Q: The target is a bacterial carrier domain-containing protein, and the binder is a 91-residue minibinder.

Target: MQRRERIGALIAAAIAELNLQRGPGEQLAGGPETPLFAADGPLDSLGLVNLIADLEGRLEAEFGTWINLADEDLLAGGESPFRNAGALAAYIDGVL

Starting binder: DVEEYRKEVPDPDGFYRQIILVEREGDSRIANVYFEYFRRDPDTGEPTLEKRRVFRLEFDAEEVDVDAIIERLQSDFERLARKAIARKAAQ

A model of the two together, with the target as the first chain:
Amino acid sequence: MQRRERIGALIAAAIAELNLQRGPGEQLAGGPETPLFAADGPLDSLGLVNLIADLEGRLEAEFGTWINLADEDLLAGGESPFRNAGALAAYIDGVL
Amino acid sequence: DVEEYRKEVPDPDGFYRQIILVEREGDSRIANVYFEYFRRDPDTGEPTLEKRRVFRLEFDAEEVDVDAIIERLQSDFERLARKAIARKAAQ
């Protein structure tokens, strides 16, 4: 399995964890196009923090080297790696 | 001035810690959120910082409810730390 696909699977698992705290009408699919933190997206700032904290633990278990996904400005405009699951997978793949 | 909030969750080999530092910056409130793991030396008990993640969150100062933010962050931290402990135990 390619590294990008392994990262996507870990993101999907982290999304499944988020879904435990979300109602039936608010479940996130978990595939690459799944919106995350964006304007009108399903996650607020705190949801994003929780996703990242959970995902960091999963990434370290899988790859042994991932330490920090912190973004200095999680609320900044522009093209965020947190806008959807695919963008996040690409970002992580590029910084490993 | 910086407001500081702390919570720790014990682990068999150390502990997880969350620190939230809240300050005002112009028309914004800034929360710097630290997620940390400390491993205790099995012989001396001395904690050593092993992992740290820092997030900077920015809120509109006139709209933010800081108490609600802290409660949510601390509650979610405790749940996620317990899940991480459970994953380690299952390995």

Where do they meet?

A: A binder helix and sheet cover a mostly helical site, where the target's nonpolar L46, V49, I52 and A53 lie beside its polar N50 and acidic E17, D44, D54, E56 and E60. All structures and binding outcomes here are computed rather than measured. Each step mutates the template, meaning the best binder so far.

Q: Binder R52 has no steady contact, while R53 salt-bridges to target E56 and hydrogen-bonds to the A53 backbone. Would R52Y with R53F tighten or loosen the grip?

A: Neither, the predictions suggest, so the template stays. F53 rests against target I52, A53, E56 and W66, and Y52 grazes W66. The added packing may offset the lost polar bonds.

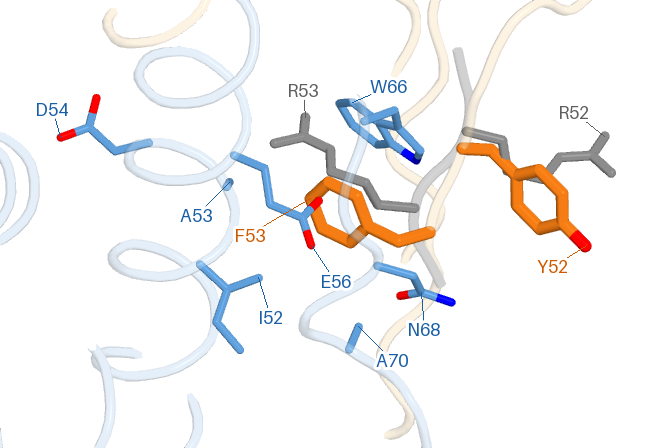
R52Y and R53F near target I52, A53, E56 and W66, with old side chains gray, new ones orange and target residues blue. These views use one predicted model apiece and draw its polar contacts as dashes; the description keeps to bonds found in a majority of the models.

Q: Binder L73 lies against target L46. Does the L73K variant bind more tightly than the template?

A: No, it is predicted to bind less tightly, with no reliable placement on the target. Lysine's charge probably suits this nonpolar contact poorly.

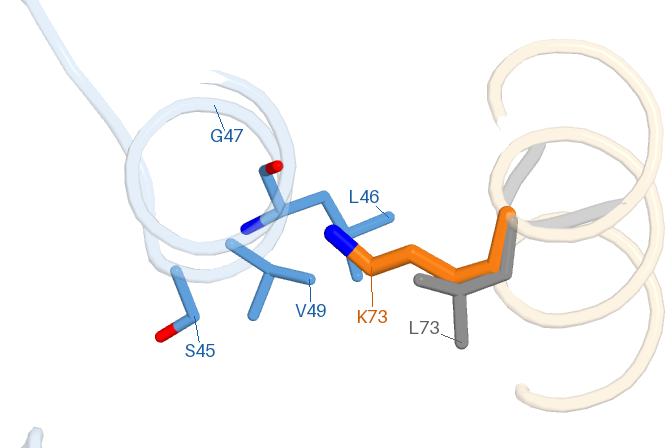
L73K, laid onto the earlier design's pose, near target L46 and V49.

Q: Binder K51 forms a salt bridge with target E60. If the binder carried K51G, would binding get stronger?

A: No, it is expected to weaken instead. The pose is uncertain, but glycine cannot pair with E60 and may also loosen the strand.

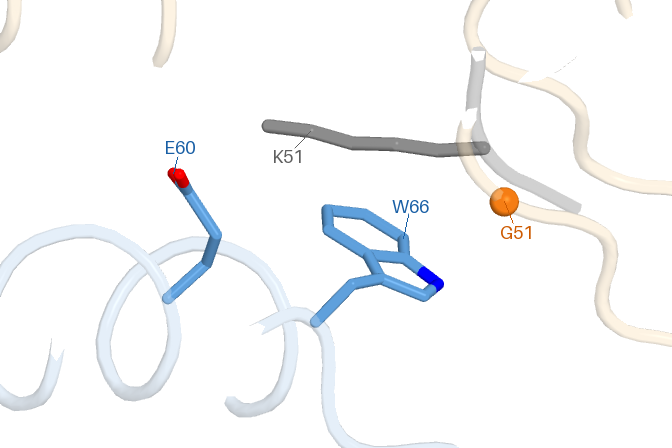
K51G near target E60 and W66.

Q: Binder L80 touches target N50 and D54. What is the verdict on L80M?

A: Unfavorable; predicted binding goes down. No dependable arrangement emerges, so the contacts cannot explain why.

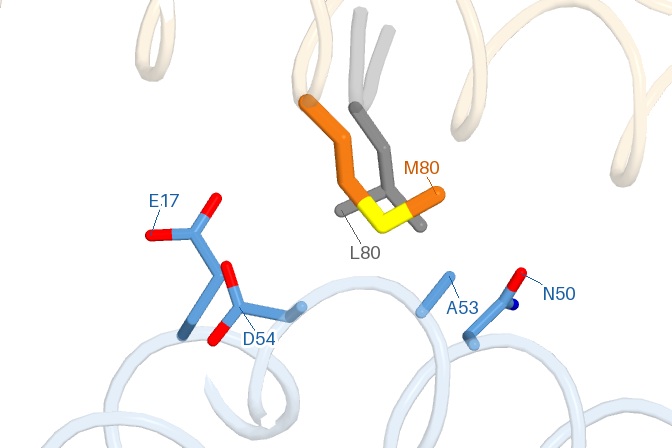
L80M near target E17, N50, A53 and D54.

Q: Binder L57 sits against target V49. Does L57H impair binding?

A: Yes, modelled binding is impaired, and the binder's position is unclear. A polar ring is probably a poorer partner for valine than leucine is.

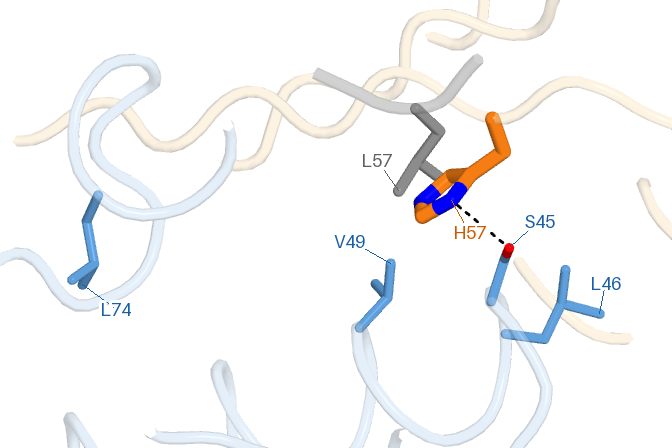
L57H near target S45, L46 and V49.

Q: Binder R72 pairs with target D44 and touches L46, while binder L80 meets target N50 and D54. What does R72E with L80M do?

A: The pair impairs predicted binding and leaves the pose unsettled. Glutamate may repel D44, but L80M already hurts alone, so the effect of R72E is unknown.

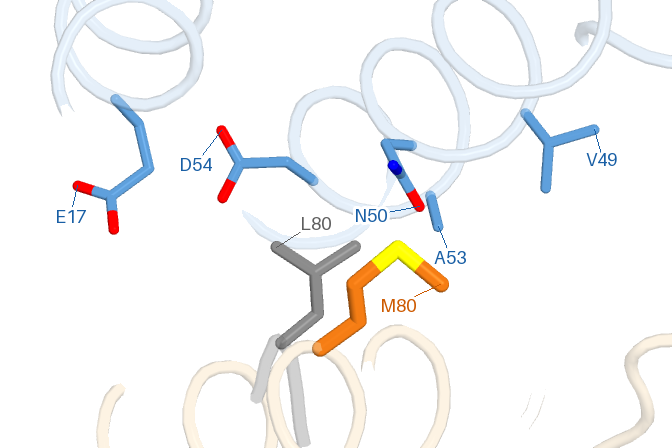
L80M near target V49, N50, A53 and D54.

Q: Binder R79 salt-bridges to target E17 and leans on Q21. Would R79K tighten or loosen the grip?

A: Loosen it, by prediction, with no trustworthy pose. Since the charge is preserved, arginine's reach or broad tip may be what matters.

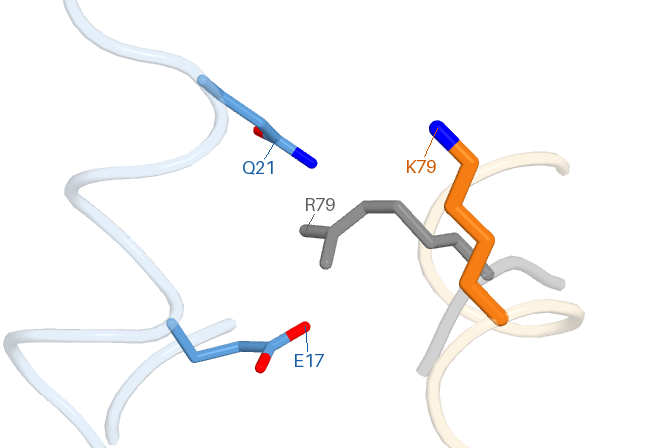
R79K near target E17 and Q21.

Q: Binder D76 hydrogen-bonds to target N50. Does the D76N variant bind more tightly than the template?

A: Yes, it is predicted to bind more tightly, and it becomes the template. N76 keeps that bond. Binder L57 gains contact with target S45 and binder L80 with target A53, while binder K51 loses its packing against target E60. Removing a negative charge probably helps against this acidic surface.

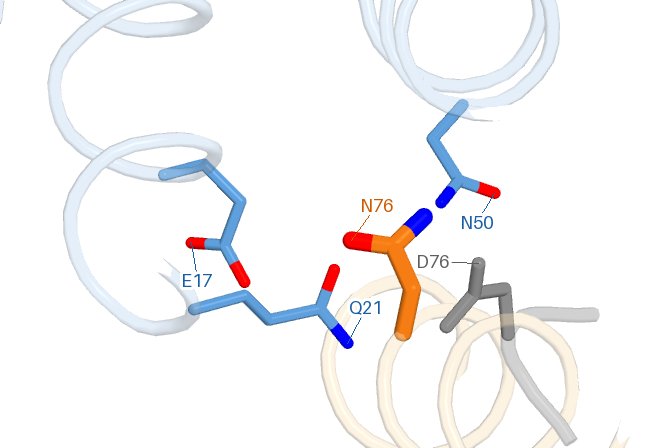
D76N near target E17, Q21 and N50.

Q: Binder F55 covers target V49, I52 and A70, and binder R72 meets target D44 and L46. With F55L and R72T, would binding get stronger?

A: No, computed binding weakens, and the placement is doubtful. Leucine may cover the nonpolar patch less fully, and threonine cannot form the salt bridge. Either could be responsible.

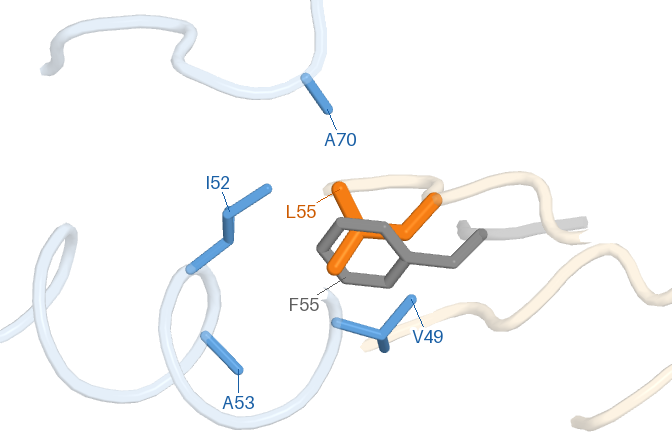
F55L near target V49, I52, A53 and A70.

Q: Binder R29 makes no lasting contact, and L80 now touches target E17, A53 and D54. What verdict would you give R29I with L80N?

A: Favorable; predicted binding goes up, and both mutations enter the template. I29 makes no lasting contact either. N80 touches target D54 and takes over from binder N76 in hydrogen-bonding to target N50, while binder K83 gains a salt bridge to D54. An amide plausibly suits these polar neighbors, though R29I may contribute indirectly.

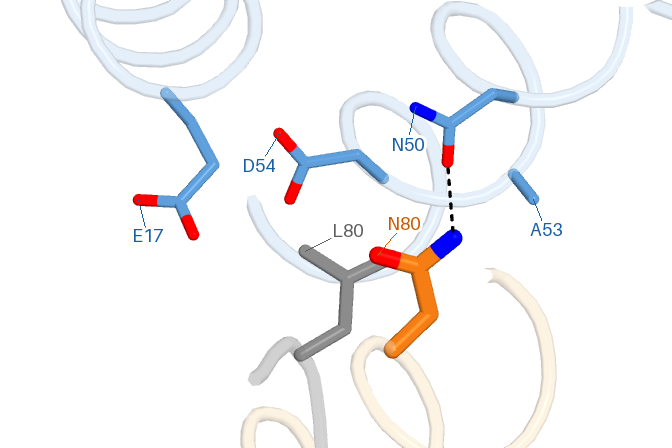
L80N near target E17, N50, A53 and D54.

Q: Binder F59 only brushes target S45 and L46. Does F59R impair binding?

A: Yes, predicted binding is severely impaired. R59 hydrogen-bonds to S45, while the bond to target N50 shifts from binder N80 back to N76. The contacts hardly explain so large a drop; perhaps phenylalanine supports the binder's own fold.

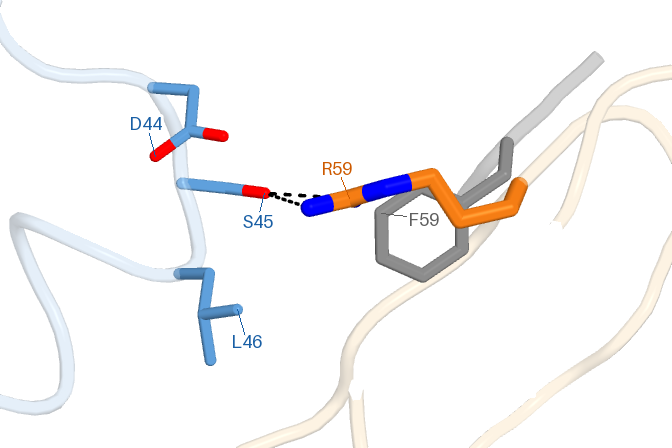
F59R near target D44, S45 and L46.

Q: Binder N76 touches target N50, and binder N80 bonds to N50 and touches target D54. Explain what N76D with N80L does.

A: It greatly impairs modelled binding. D76 hydrogen-bonds to N50, and L80 meets target E17, N50 and D54, but binder K83 loses its bridge to D54. Neutral amides seem to suit this region better. The variant is simply the starting binder plus R29I, so that mutation alone cannot sustain the gains.

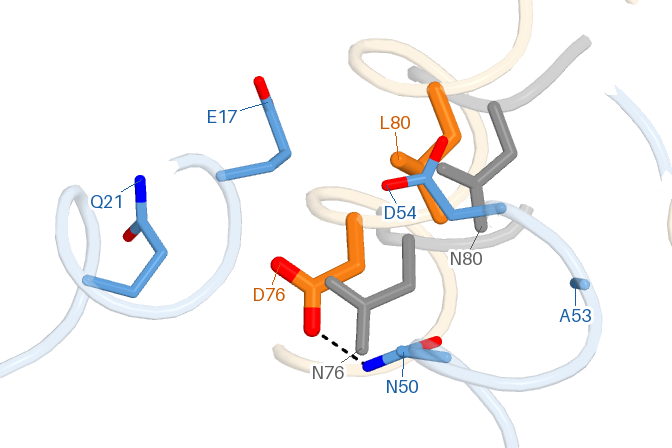
N76D and N80L near target E17, Q21, N50 and D54.

Q: With binder N80 still meeting target N50 and D54, would N80K tighten or loosen the grip?

A: Loosen it sharply, according to the prediction. K80 touches D54 without forming a salt bridge, its bond to N50 is gone, and binder K83 loses its D54 bridge. A well-placed hydrogen bond seems worth more here than an opposite charge.

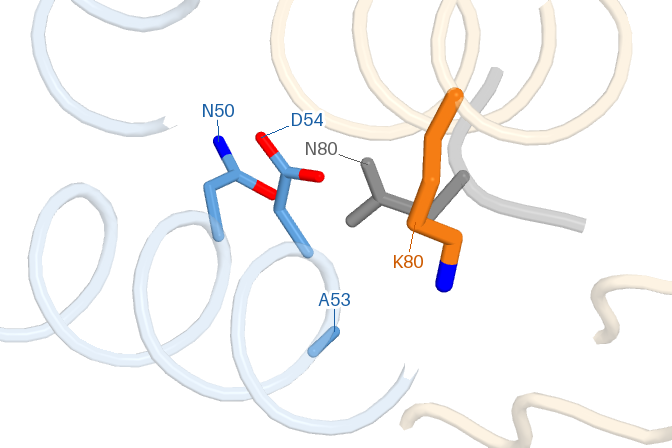
N80K near target N50, A53 and D54.

Q: Binder R53 now pairs with target E56 and lies along N68 and A70, while binder I69 touches target L46. Does a variant with R53Y and I69W bind more tightly?

A: No, it is predicted to bind far less tightly and has no credible pose. Tryptophan may crowd L46, and tyrosine gives up the salt bridge. An aromatic residue at position 53 is tolerated in the first step, which casts suspicion on I69W without isolating it.

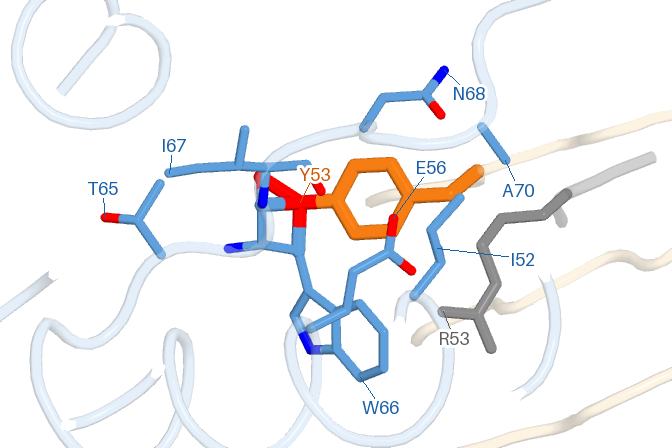
R53Y near target E56, W66, N68 and A70.

Q: Binder K83 salt-bridges to target E17 and D54, close to target R58. If the binder carried K83G, would binding get stronger?

A: Yes, it is expected to strengthen, and K83G joins the template. G83 has no stable contact, binder F35 regains a contact with target A53, and binder R79 loses its bridge to E17. Relief of repulsion from R58 may outweigh the lost bridges, though the contacts do not settle this.

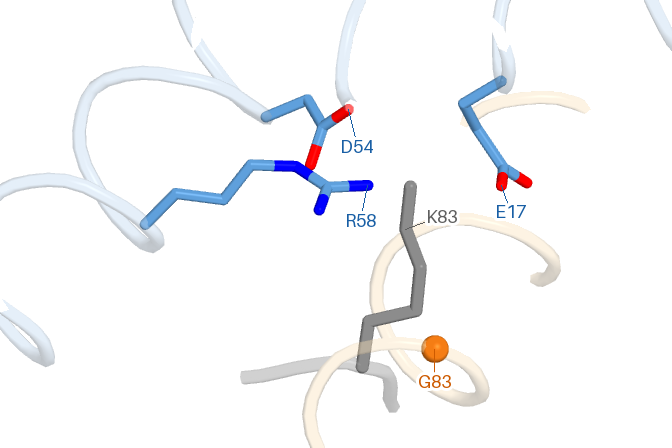
K83G near target E17, D54 and R58.

Q: Binder N76 now hydrogen-bonds to target Q21 and rests on N50. What is the verdict on N76D alone?

A: Unfavorable; computed binding goes down, so N76 stays. D76 still touches N50 but loses the bond to Q21. Aspartate's side chain cannot donate a hydrogen bond, and its charge again seems unwelcome.

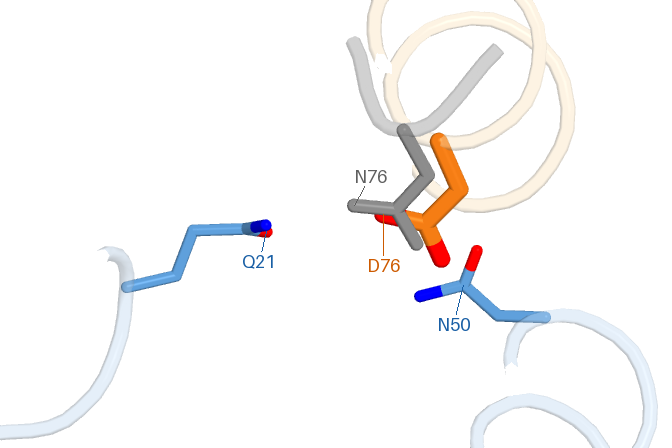
N76D near target Q21 and N50.

Q: Which design is best overall?

A: The template carrying R29I, D76N, L80N and K83G. It is predicted to bind far better than the starting binder, with a confidently modelled interface.

Its sequence: DVEEYRKEVPDPDGFYRQIILVEREGDSIIANVYFEYFRRDPDTGEPTLEKRRVFRLEFDAEEVDVDAIIERLQSNFERNARGAIARKAAQ

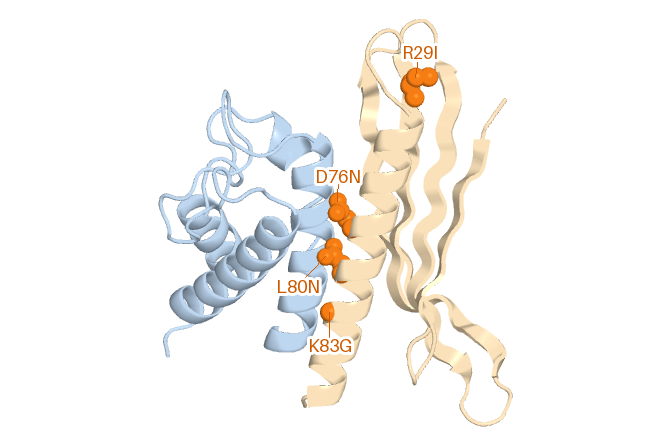
The final complex, with the target pale blue, the binder pale orange and side chains that differ from the start as orange spheres.

Q: What does this target want from a binder?

A: The predictions favor nonpolar side chains at binder F35, F55 and L57 around target V49, and at binder I69 and L73 against target L46. Near target Q21, N50 and D54, they favor neutral amides at binder positions 76 and 80, and they prefer glycine to lysine at 83. The best design keeps salt bridges from binder K51, R53, R72 and R87 to target E60, E56, D44 and D54, respectively, although R53F is tolerated alongside R52Y.

On the binder, the predictions argue against glycine at 51, histidine at 57, arginine at 59, lysine at 73 or 79, aspartate at 76, and methionine or lysine at 80. Acidic as the site is, positive charge appears to help only where it is well placed.